# Binding the sheet face of PFLU_5418

The UPF0250 protein PFLU_5418 of *Pseudomonas fluorescens* offers a chemically mixed site: its strands expose hydrophobic side chains beside positively charged ones, next to a loop rich in hydroxyl groups. A binder covering this surface displaces water from polar and nonpolar groups alike.

Target sequence: MTDKEVKAPKIEFPVVDYPIKVISDTGVGRKDLILEIVRKHATINDQRVDERSSSTGKYTTIQLHIVATDQDQLYNINSELRATGFVHMVL

Starting minibinder, 64 residues: SRYAFIAYVYRQIKANMGYKSVDSAVQMFIDIAEDFTDQFPDINPGDLSEAEIRSVIAELEALQ

The predicted pose of the binder on its target:
Amino acid sequence: MTDKEVKAPKIEFPVVDYPIKVISDTGVGRKDLILEIVRKHATINDQRVDERSSSTGKYTTIQLHIVATDQDQLYNINSELRATGFVHMVL
Amino acid sequence: SRYAFIAYVYRQIKANMGYKSVDSAVQMFIDIAEDFTDQFPDINPGDLSEAEIRSVIAELEALQ
Repeated sequence: MTDKEVKAPKIEFPVVDYPIKVISDTGVGRKDLILEIVRKHATINDQRVDERSSSTGKYTTIQLHIVATDQDQLYNINSELRATGFVHMVL
Repeated sequence: SRYAFIAYVYRQIKANMGYKSVDSAVQMFIDIAEDFTDQFPDINPGDLSEAEIRSVIAELEALQ
């Protein structure tokens, strides 16, 4: 789910390399939990997982890519990630 | 534009993160702005001064 398109066409599934960016509080084991949650719903391209610390170190951003199969899958990933309490945004 | 970028990131912070003051919203902005440049190709967040960020955020807070 992205707003980068000027006139957003319908997504035609599957999308083999669908980007997801997860902004969360930094913490021990939180990246691993984020990946575990996403992997319950989707195949992750393990060669395209990137991690960035915010300038103060308070936040960690995980850029990952999945095989997206339908809107319900994307919704469930977003919902479960946000339910952790430490994930602030799923972009 | 610079204003549009600051407003966009501020609205994401307001919708998704907890903060208690304009000062903390400004610091959060500075901390995470690099994650939001995909839709703003002409913006380098490093070129934004803290004063400019604060001025726009304070204006947007006043509109609440």

None of these binders has been made or assayed, and all structures and outcomes are computed.

In the starting model, binder helix 1 lies against target Tyr59, Arg82, His88 and Met89, while helix 2 crosses the strands and reaches the target's Ser54–Thr56 loop. Each round modifies the parent sequence, meaning the best design so far, and is compared with it.

## Contacts along both helices

Round 1. Upon Glu34→Ile, the complex is predicted to form about as readily. This helix 2 position trades a salt bridge with target Arg52 for packing against the same residue, suggesting that its charge is dispensable. The parent sequence stays.

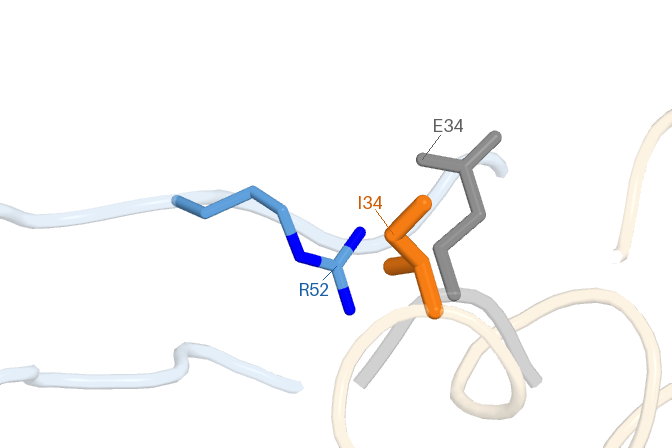
Glu34→Ile beside target Arg52, with the old side chain gray, the new one orange and the target blue. These views use one predicted model apiece and draw its polar contacts as dashes; the discussion ignores those that don't recur across predictions.

Round 2. The modeled substitution is Asn16→Ser, and it appears to impair binding, so it is dropped. From helix 1, serine still hydrogen-bonds to target Arg82 and rests against Met89, as asparagine does. The contacts do not explain the loss.

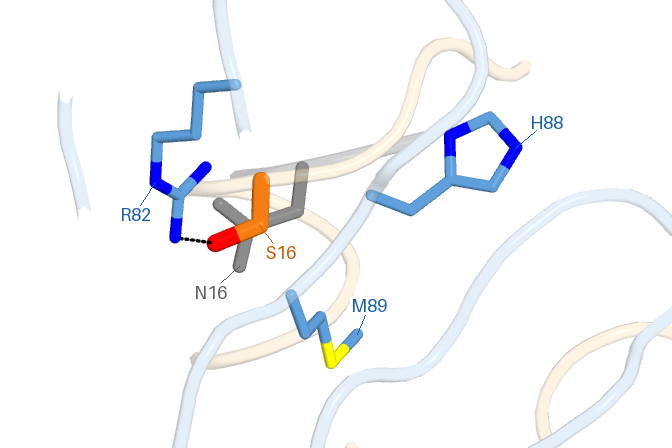
Asn16→Ser with target Arg82, His88 and Met89.

Round 3. Should Asn16→Thr and Asp35→His be adopted, the target is expected to be held far more weakly. The variant cannot be placed reliably and is discarded. In the parent sequence, Asp35 on helix 2 pairs with target Arg52 and hydrogen-bonds to Thr61. Losing that carboxylate may be costly, but its effect cannot be separated from that of Thr16.

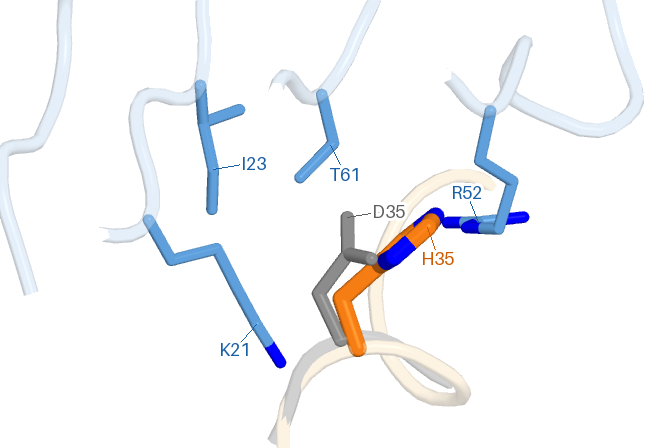
Asp35→His laid onto the parent sequence's pose, with target Lys21, Ile23, Arg52 and Thr61.

Round 4. Upon Met28→Phe and Ile32→Glu, the complex is predicted to form less readily. Originally, these helix 2 residues both meet target Tyr59, Met28 grazing it and Ile32 packing against it. The variant has no dependable pose and is set aside. Either added bulk or a charge beside the ring could be responsible.

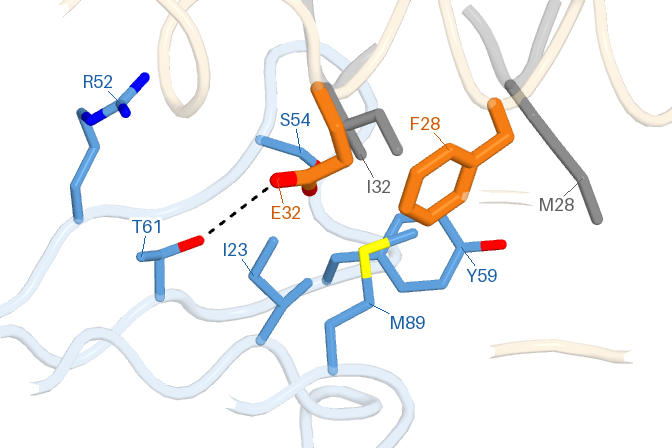
Met28→Phe and Ile32→Glu with target residues including Ile23, Tyr59 and Met89.

Round 5. Gln12→Tyr and Gln39→Asp are modeled together and appear to impair binding. On helix 1, tyrosine keeps glutamine's contact with target Met89 and adds Asp3 and Leu91, while binder loop position 39 has no lasting contact in either form. The wider packing leaves the loss unexplained, and neither substitution is kept.

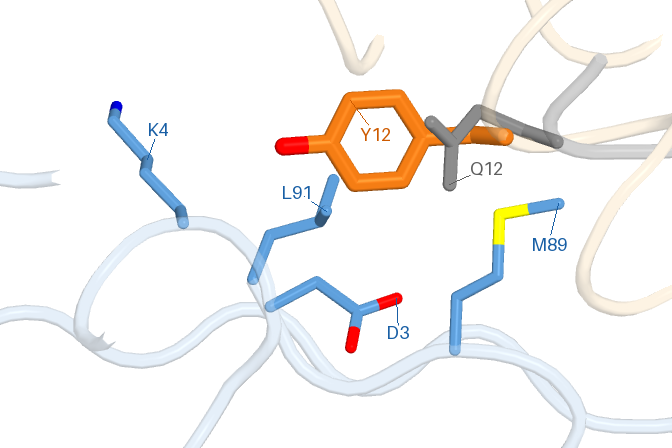
Gln12→Tyr with target Asp3, Lys4, Met89 and Leu91.

## Helix 2 and the following loop

Round 6. Should Glu34→Asp be adopted, the predicted hold on the target is about equally tight. The shorter acid loses the salt bridge and only brushes target Arg52, again implying that this pairing adds little. The parent sequence is unchanged.

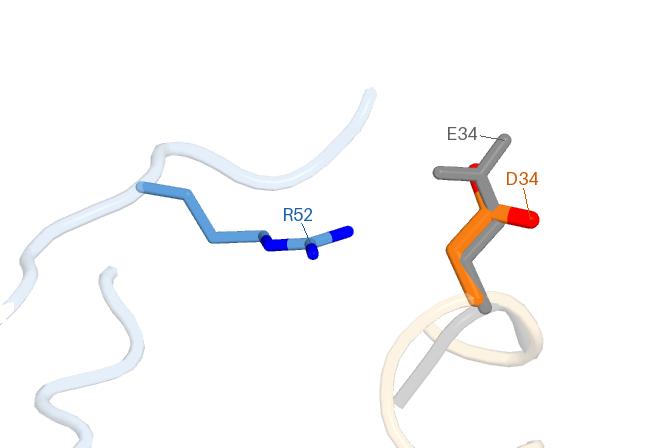
Glu34→Asp beside target Arg52.

Round 7. Upon Gln39→Arg, the modeled complex forms about as readily. Neither side chain engages the target steadily from this binder loop, which probably explains the indifference to added charge. Gln39 stays.

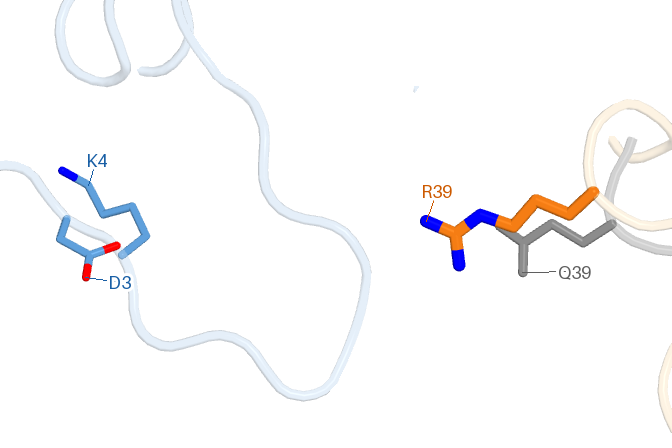
Gln39→Arg with target Asp3 and Lys4.

Round 8. Here the model carries Asp31→Tyr, which appears to impair binding and is not retained. Aspartate hydrogen-bonds to target Ser54, Ser55 and Thr56, including the loop's backbone. Tyrosine instead bonds to target Thr61 and the Arg52 backbone, and packs against residues including Ile23 and Tyr59.

The pose shifts: binder Gln12 and Met17 lose target Met89, binder Ile32 moves from Tyr59 to Met89, and binder Met28 settles against Ile23 and Tyr59. The new contacts apparently fail to repay the lost ones.

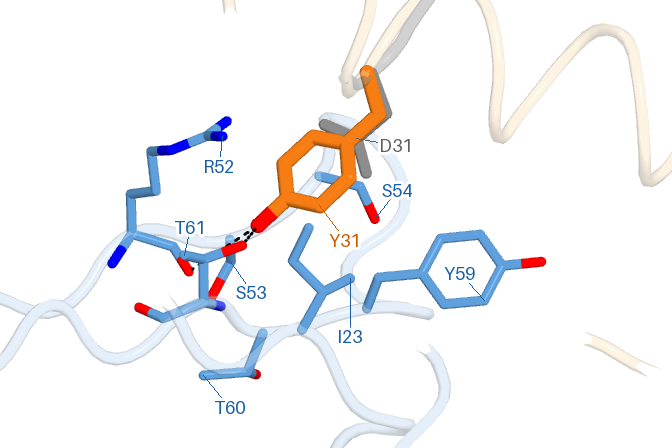
Asp31→Tyr, with the old binder laid onto the new pose, among target residues including Ile23, Arg52, Ser54, Tyr59 and Thr61.

Round 9. Should Phe36→Tyr be adopted, the target is predicted to be held much more weakly. Phenylalanine sits against target Ile23, Met89 and Leu91, whereas the tyrosine variant finds no trustworthy placement. This nonpolar patch plausibly lacks room or a partner for the hydroxyl. Phe36 stays.

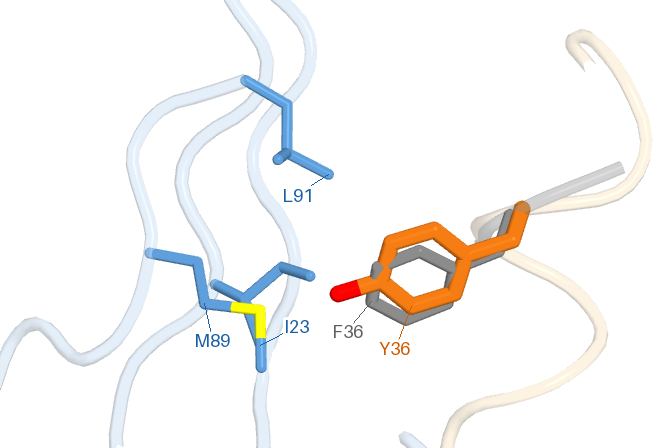
Phe36→Tyr laid onto the parent sequence's pose, with target Ile23, Met89 and Leu91.

Round 10. The modeled substitution is Asp31→Glu, and it appears to enhance binding. Glutamate preserves the hydrogen bonds to the target's Ser54–Thr56 loop, adding a backbone hydrogen bond with Arg52 and packing against Tyr59. Binder Glu34 also gains packing against target Arg52. The extra methylene seems to extend the residue's reach while keeping the carboxylate that tyrosine lacks. Glu31 enters the parent sequence.

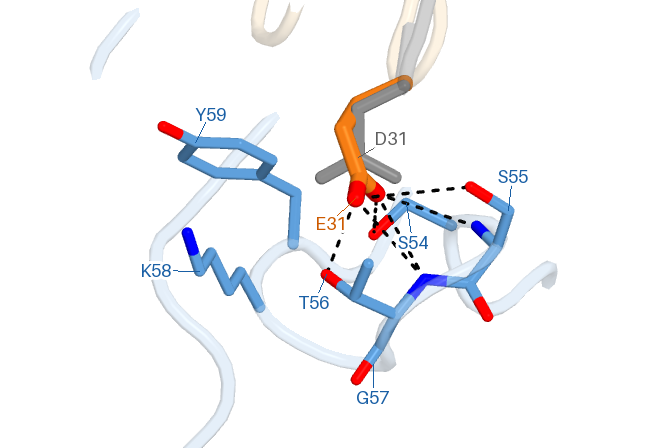
Asp31→Glu with the target segment from Ser54 to Tyr59.

## The interface margins

Round 11. Upon Tyr8→His, the complex is predicted to form more readily, and His8 is carried forward. Neither residue at this helix 1 position touches the target consistently, so the contacts offer no explanation.

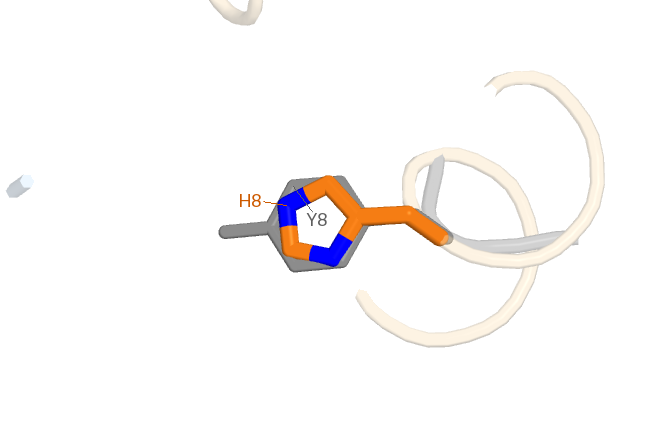
Tyr8→His, with no target residue near enough to draw.

Round 12. Should Ser24→Glu and Glu34→Pro be adopted, the target is expected to be held more tightly. Position 24 on helix 2 has no stable target contact before or after. Pro34 gives up the salt bridge to target Arg52 but still packs against it. Glu24 might attract the basic site from a distance, or proline might alter the helix, but neither is tested alone. Both join the parent sequence.

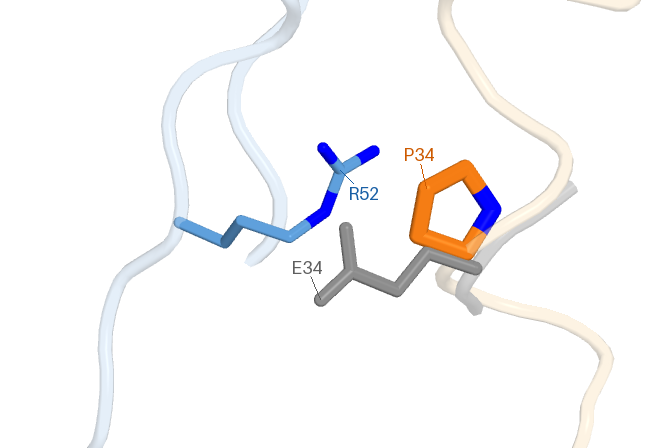
Glu34→Pro beside target Arg52.

Round 13. Upon Gln12→Glu, the computed complex forms about as readily. These similarly shaped side chains both lean on target Met89, a contact that seems insensitive to the charge. Gln12 stays.

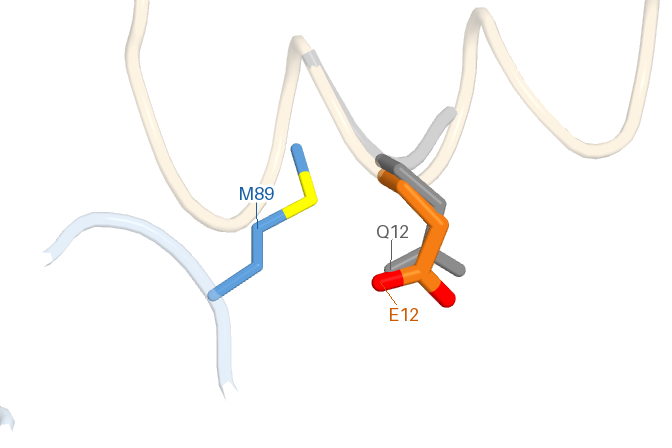
Gln12→Glu beside target Met89.

Round 14. Modeling Ile13→Met appears to leave binding essentially unaffected. Either hydrophobic residue only skims target Met89 from helix 1, so little is presumably at stake. Ile13 stays.

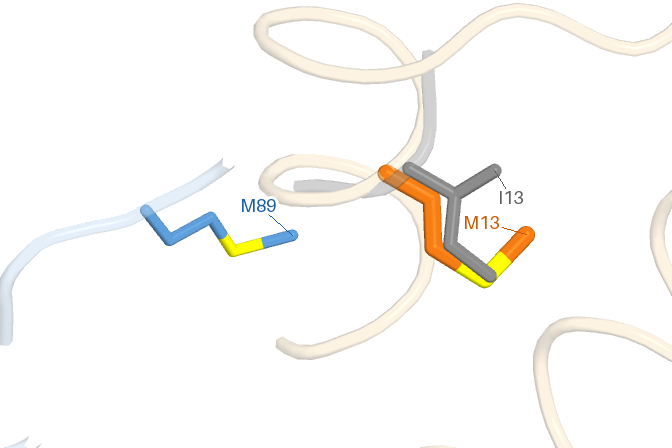
Ile13→Met beside target Met89.

## Helix 2 against the strands

Round 15. Should Asp35→Met be adopted, the predicted hold on the target is far weaker. Methionine retains packing against target Ile23 and Thr61 and the backbone hydrogen bond with Lys21, but loses the Arg52 salt bridge and the Thr61 hydrogen bond. Binder Glu31 also loses its bonds to target Arg52 and Ser55. New packing, by Met35 on target Lys21 and binder Ile32 on target Ile23, apparently cannot replace this polar network. Asp35 stays.

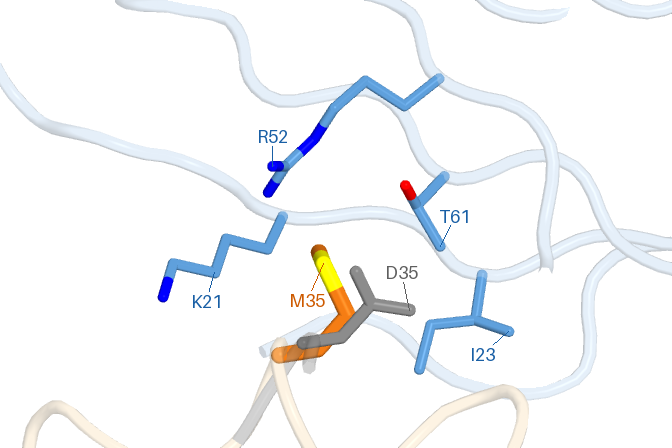
Asp35→Met with target Lys21, Ile23, Arg52 and Thr61.

Round 16. Upon Met28→Trp, the complex is predicted to form far less readily. Where methionine only grazes target Tyr59, the indole packs against Tyr59 and His88. Binder Met17 and Ile32 both lose Tyr59, although Ile32 gains target Met89. The large ring seems to displace more useful packing, and it is not kept.

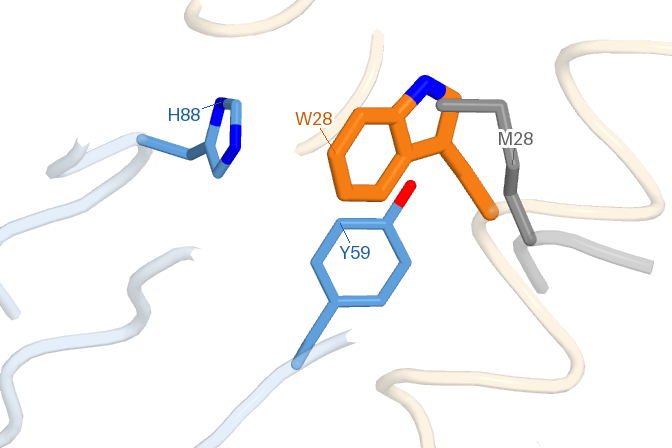
Met28→Trp with target Tyr59 and His88.

## The whole interface

The best design, from round 12, combines Tyr8→His, Ser24→Glu, Asp31→Glu and Glu34→Pro. It is predicted to bind far better than the start, with a confidently modeled interface.

Final sequence: SRYAFIAHVYRQIKANMGYKSVDEAVQMFIEIAPDFTDQFPDINPGDLSEAEIRSVIAELEALQ

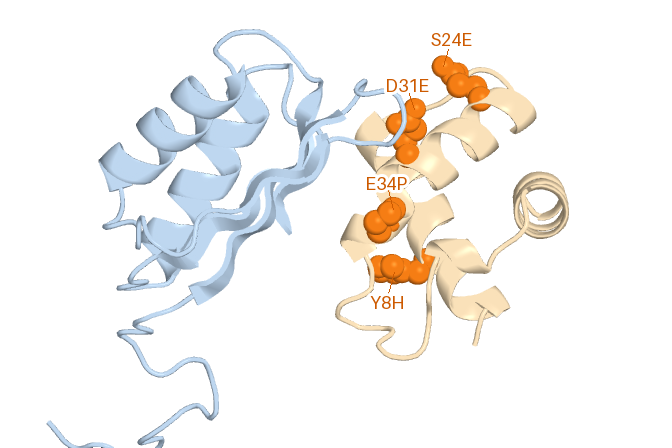
The final complex, with the target pale blue, the binder pale orange and side chains that differ from the start as orange spheres.

The predictions favor acids facing the target's polar groups: binder Glu31 at the Ser54–Thr56 loop, and binder Asp35 at Arg52 and Thr61. Binder Asp38 pairs with target Lys21, though it is never varied.

Beside these, they favor nonpolar packing, with binder Phe36 on target Ile23, Met89 and Leu91, and binder Met17 and Ile32 on target Tyr59. At binder position 16, facing target Arg82, asparagine is preferred to serine. Binder positions 12, 13, 34 and 39 tolerate the single substitutions tried, while His8 and the Glu24/Pro34 pair are favored for unclear reasons.

The models argue against a hydroxyl on the ring at binder position 36, replacing the carboxylates at 31 or 35, and aromatic bulk at 28, even where a substitution adds packing.